# Designing a minibinder against a Nocardia AMP-binding protein

Our target was the AMP-binding protein from Nocardia brasiliensis.

Target sequence: MARNFADLFEHAVDAMPGRVALLEGGRCRTFAELDARANQLAAFLTSVDIGRGTHVGFQMHNGIETMETLLACFKIRAVPININYRYGVEELRYVYRNADLQALVYHAGYAQAVQHAAARIPLLRHRIVVPDGSADADPPVDAVHYADAVAAGAPARVGVGRSAGGRVMDVCYKHSEL

Starting binder sequence: MFDFSGFLVSPPDEASIAIAKIFREHGDEHEKLLKEYPDDLTDEEKEITALLVEMYRAFAEELATGNPDALN

All the structures and binding effects that follow were predicted by computation, and none was measured.

## The two helices

Let's begin with E45D, in the binder's second helix. The original glutamate lay against target M16 and formed a salt bridge with target R19. This variant ranked worse than the starting design, which remained the current lead. It could not be placed on the target with confidence, so we had no new contacts to inspect. Aspartate kept the charge but was one carbon shorter, and perhaps that reach mattered.

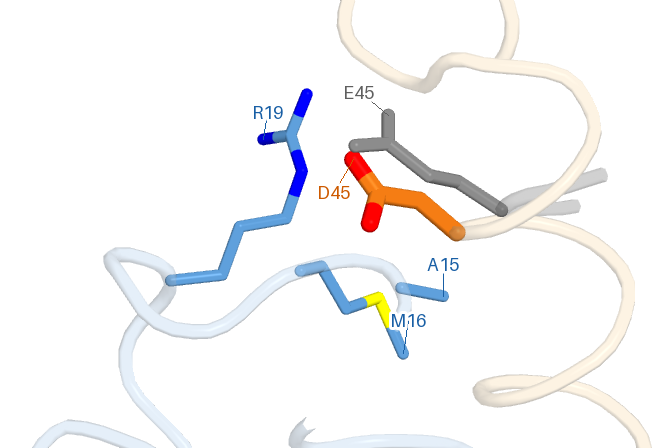
E45D overlaid on the earlier pose near target A15, M16 and R19, with the old side chain gray, the new one orange and target residues blue. Here and below, any dashes link polar atoms that lie close in one sampled model; the text goes by what most predictions agree on, which may be fewer bonds.

Over in the first helix, H26S replaced a histidine that rested on target L22. The result was a far better predicted binder and became the current lead. The serine hydrogen-bonded to the backbone of target L23, the pose shifted, and binder D13 and E14 gained hydrogen bonds with target Y85, although binder S16 lost its bond to target N82. A small polar side chain may have let the helix settle more comfortably against the target strand.

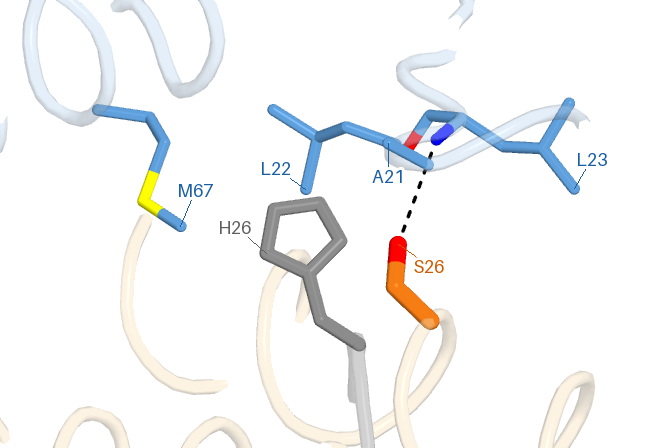
H26S beside target A21, L22, L23 and M67.

Next came a pair, F7Y and L52Q. In the binder's opening loop, F7 sat among target F58, L70, F74 and P80, while L52, in the second helix, touched target L8, A12 and F31. Together they underperformed badly in silico and were dropped. No reliable pose emerged. Both put polar groups into greasy surroundings, where shedding water is costly, but we could not apportion the blame.

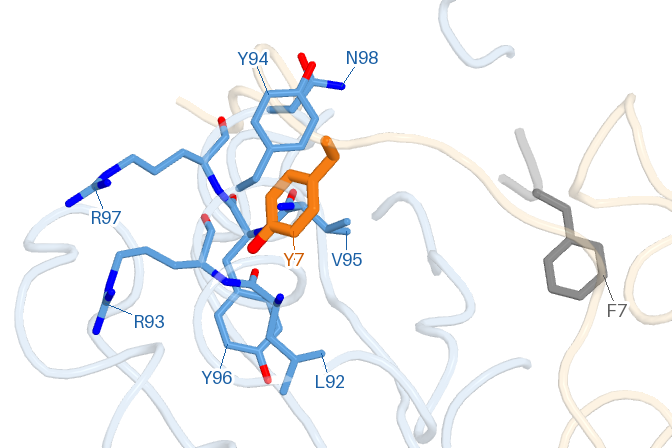
F7Y superimposed on the earlier pose, with target residues L92 through N98.

## The loops leading into each helix

D13N removed the charge from an aspartate that touched target N84 and Y85 and hydrogen-bonded to the latter's backbone. This mutation was expected to reduce affinity, and the current lead stood. Asparagine kept only the contact with target N84, and neighboring binder E14 also let go of target Y85. Plausibly, the carboxylate was the better hydrogen-bond acceptor and held this corner in place.

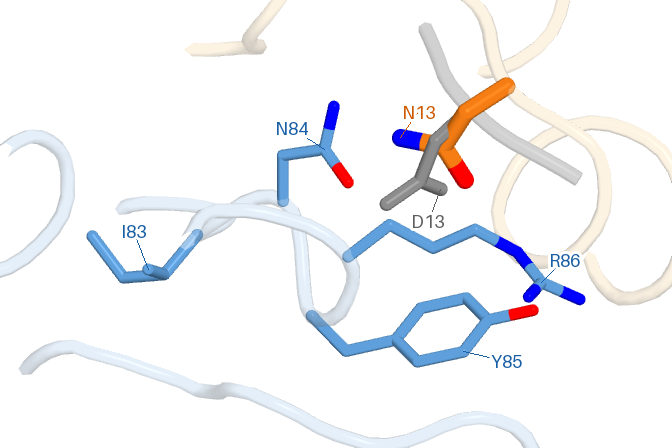
D13N with target I83, N84, Y85 and R86.

What about the loop between the helices? L41M changed a leucine that leaned on target R19. The variant ranked about the same and was not carried forward. Methionine touched the same arginine, suggesting that either nonpolar chain could do this job.

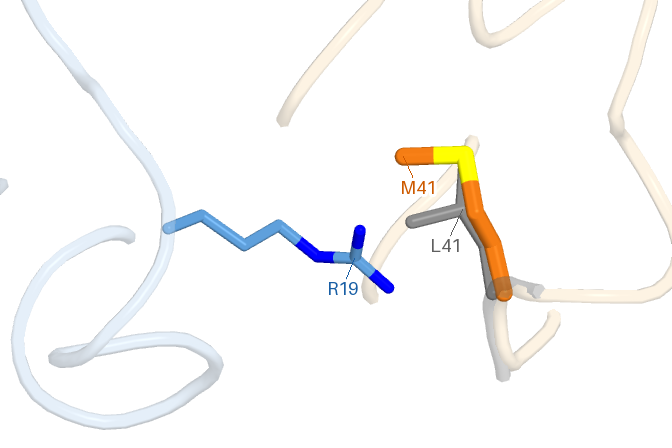
L41M next to target R19.

## The helical faces

Back at binder position 26, S26Q replaced the serine that bonded to the backbone of target L23. It ranked far worse, so serine stayed. Now, glutamine made that bond too, and it touched target L22 as histidine had. But binder D13 and E14 lost their hydrogen bonds with target Y85. Taking all three residues together, I would infer that small size mattered here, since the local hydrogen bond alone was not enough.

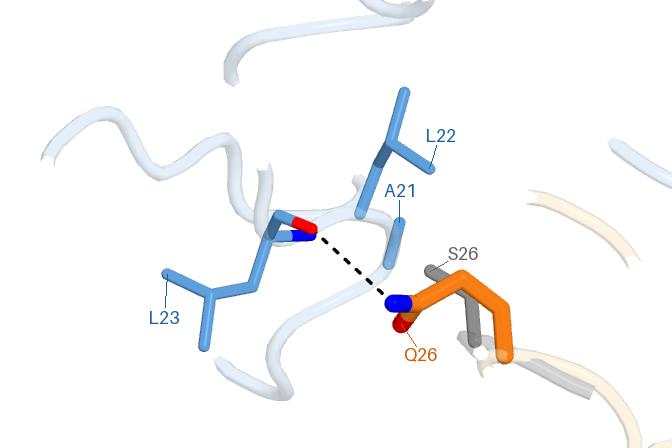
S26Q alongside target A21, L22 and L23.

L51I exchanged a second-helix leucine, in contact with target R3 and L8, for its isomer. This gave a poorer predicted binder, which was set aside. Isoleucine reached target L8 but no longer R3, and other contacts slipped, including binder F23 with target L70. Branching closer to the backbone probably disturbed the fit of the helix.

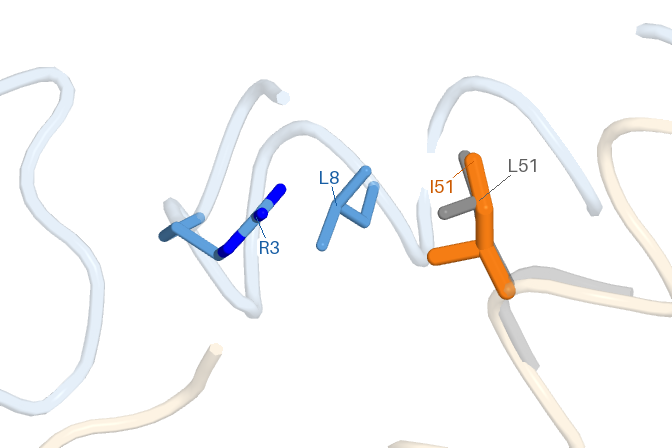
L51I with target R3 and L8.

F23N and F59Y then changed a ring on each helix. Binder F23 nestled among target L22, G63, M67 and L70, and binder F59 met target F5, M67 and F74. The pair was expected to reduce affinity sharply and was not kept. The pose moved, both new side chains merely grazed the target, and binder L8 lost its backbone bond to target P80. This nonpolar surface seemed to suit plain phenylalanine, though neither mutation was tested alone.

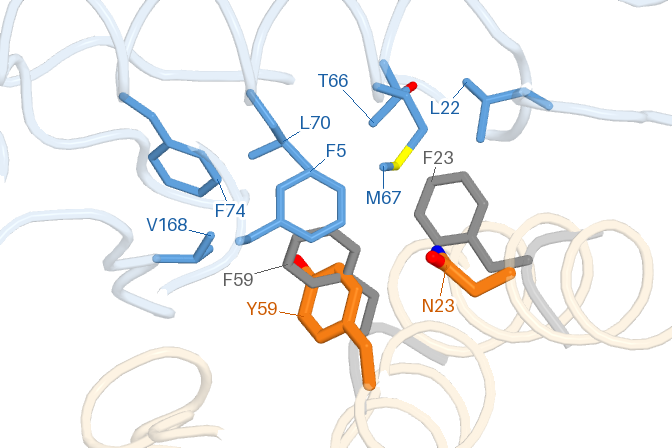
F23N and F59Y amid target F5, L22, M67, L70, F74 and V168.

E45D returned, this time with L52I. Binder E45 had been touching target M16 and pairing with R19, and binder L52 lay against target L8, A12 and F31. The combination ranked far worse, leaving the current lead in place. Without a trustworthy pose, contacts could not explain why. E45D had already done poorly in the starting design, so isoleucine's own share remained uncertain.

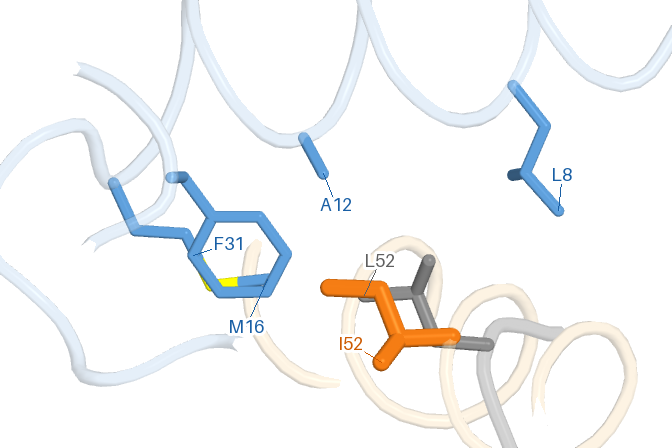
L52I laid over the earlier pose, near target L8, A12, M16 and F31.

Farther along the second helix came F59Q and L63Y. The phenylalanine contacted target F5, M67 and F74, and the leucine contacted target F58. This variant was a much poorer predicted binder and was discarded. In a shifted pose, glutamine bonded to the backbone of target G166, tyrosine only brushed target F58, and binder F7 came away from target F58 and L70. The new hydrogen bond apparently could not repay the lost hydrophobic packing.

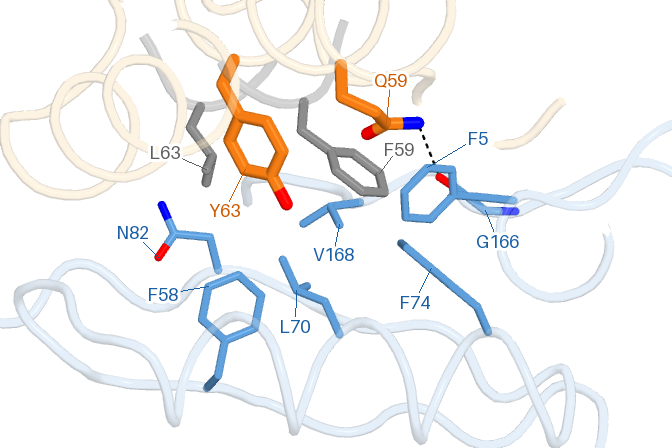
F59Q and L63Y with target F5, F58, L70, F74 and G166.

In the first helix, H30F replaced a histidine that bonded to the backbone of target V20 and touched target A21. It performed about equally in silico, and histidine stayed. Phenylalanine gave up the hydrogen bond but reached target F31 as well as A21, which may have been an even trade.

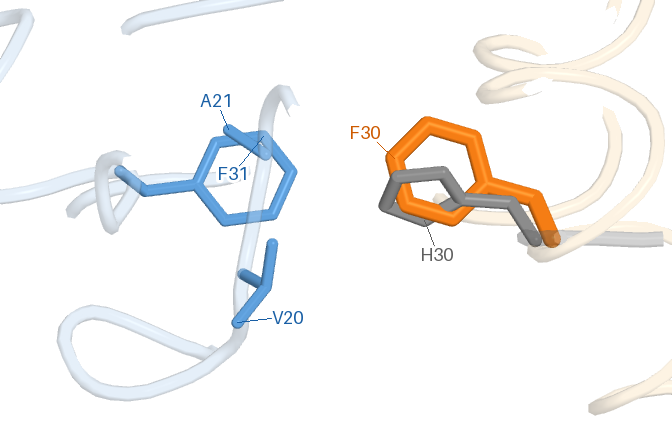
H30F near target V20, A21 and F31.

## The opening loop and its neighbors on the second helix

Now consider V9S, at a loop valine that rested against target N82. This variant outperformed the current lead in silico and took its place, carrying both H26S and V9S. Serine hydrogen-bonded to target N82, binder S16 regained its own bond there, and the backbone of binder P11 bonded to target N84. The likely lesson is that a polar amide was better served by a hydroxyl than by a hydrocarbon.

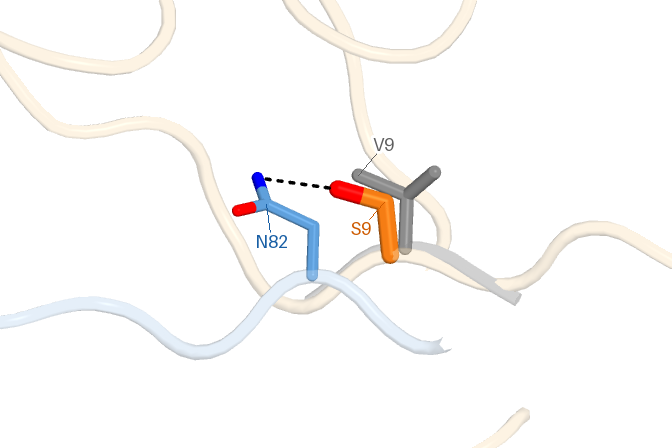
V9S beside target N82.

L8E was tried together with E45D. Binder L8 lay on target V79 and I81, and its backbone paired with those of target P80 and N82. Binder E45 still engaged target M16 and R19. The variant ranked far worse and went no further. Its placement was too uncertain to interpret. A charge against valine and isoleucine would probably be unfavorable, but with E45D present we could not isolate that effect.

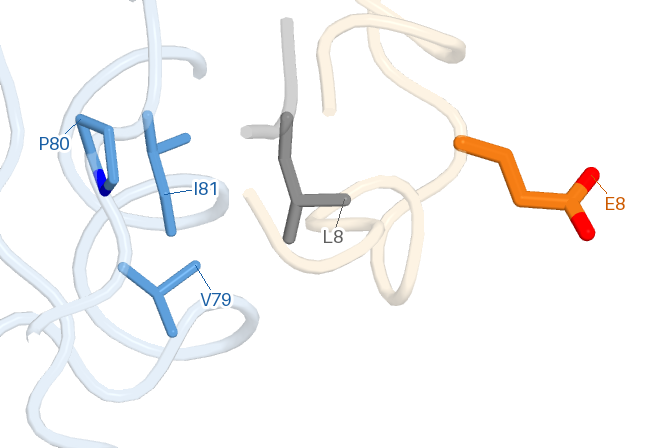
L8E overlaid on the earlier pose, with target V79, P80 and I81.

G6N added a side chain where glycine had only skimmed target F74, A78, V79 and P80. Predicted affinity was essentially unchanged, and glycine was retained. Asparagine made contact with target F74, while binder F7 lost target P80 and binder E14 lost target R86, so gains and losses may have canceled.

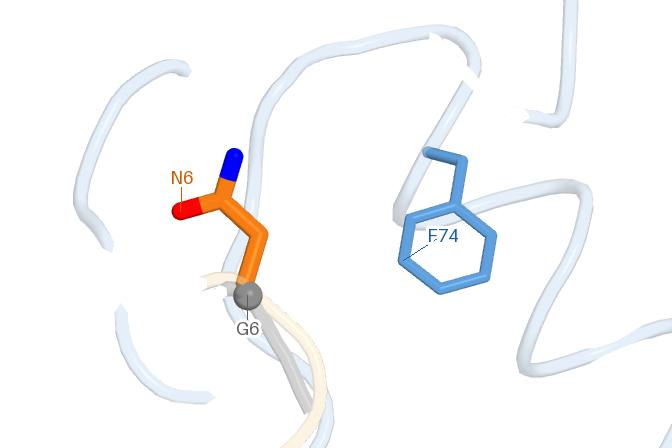
G6N next to target F74.

P12E and F59P came as a pair. The loop proline had only a glancing contact with target N84, whereas the helical phenylalanine sat against target F5, M67, L70 and F74. This was a far poorer predicted binder, and the current lead held. Neither new residue kept a steady contact, the pose shifted, and binder F7 left target F74. Proline at position 59 removed the ring and may have distorted the helix, although P12E could also have contributed.

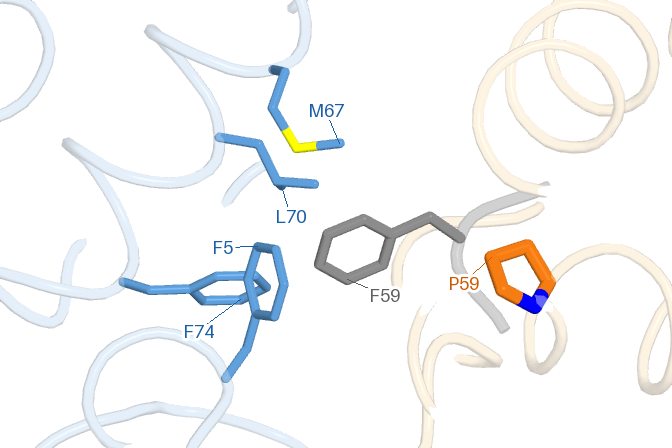
F59P with target F5, M67, L70 and F74.

Then we had F59Q on its own, replacing that same ring against target F5, M67, L70 and F74. It was expected to reduce affinity and was not adopted. Glutamine still reached target F5 and L70 but missed M67 and F74, and binder F23 lost target G63 and T66. Here the cost could be assigned to position 59, probably because a flexible amide covered this patch less well than a broad nonpolar ring.

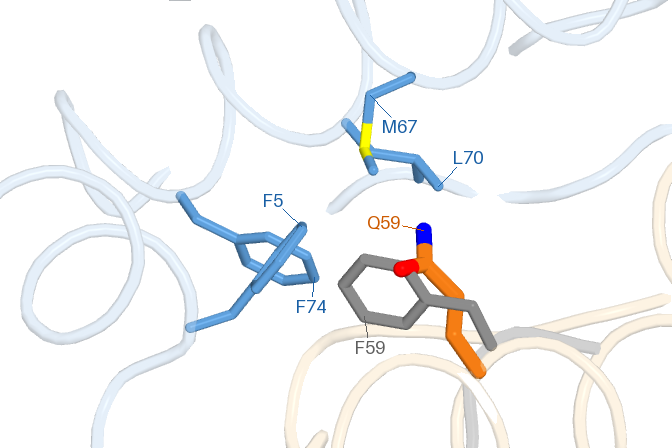
F59Q among target F5, M67, L70 and F74.

P11M and E62V changed the loop and the second helix together. The proline's backbone bonded to target N84, and the glutamate had no consistent target contact. The variant ranked better and became the current lead. Methionine kept the backbone bond, and valine likewise found no steady partner. Nearby, binder S10 gained contact with target Y87 and the backbone of binder P12 bonded to target N84, while binder S16 lost its bond to target N82. Removing the proline might have let the loop adjust, but the contacts did not clearly explain the gain, and neither mutation could claim it alone.

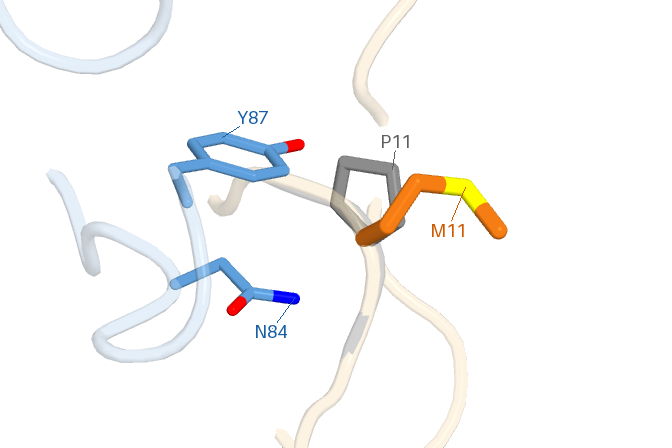
P11M near target N84 and Y87.

## The interface as a whole

That brought us to the best design overall. It carried H26S, V9S, P11M and E62V, ranked far better than the start, and had a confidently predicted interface.

Final binder sequence: MFDFSGFLSSMPDEASIAIAKIFRESGDEHEKLLKEYPDDLTDEEKEITALLVEMYRAFAEVLATGNPDALN

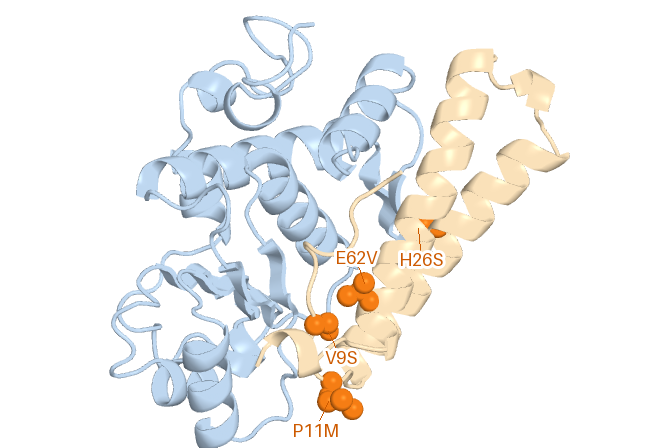
The final complex, with the target pale blue, the binder pale orange and the side chains that differ from the start as orange spheres.

So what did this target want from a binder? First, the predictions favored a hydrophobic center. Phenylalanines at binder positions 7, 23 and 59 covered the surface around target M67, L70 and F74, and leucines at binder positions 51 and 52 met target L8. Single mutations supported F59 and L51, while the evidence for the others came from contacts and paired changes.

Second, they favored small hydrogen-bonding side chains in particular places: serine at binder position 26, facing the backbone of target L23, and serine at position 9, facing target N82. The opening loop ran along target P80 to Y85, with binder L8 supplying nonpolar contact and backbone pairing, and aspartate preferred to asparagine at position 13. Glutamate was preferred to aspartate at binder position 45, beside target M16. Binder M11 and V62 were favored as a pair, and positions 6, 30 and 41 tolerated the substitutions tried.

As for what to avoid, the predictions argued against polar groups or proline in the hydrophobic center, larger residues at binder position 26, and assuming that a conservative swap is free. Even E45D, D13N and L51I were each expected to reduce affinity.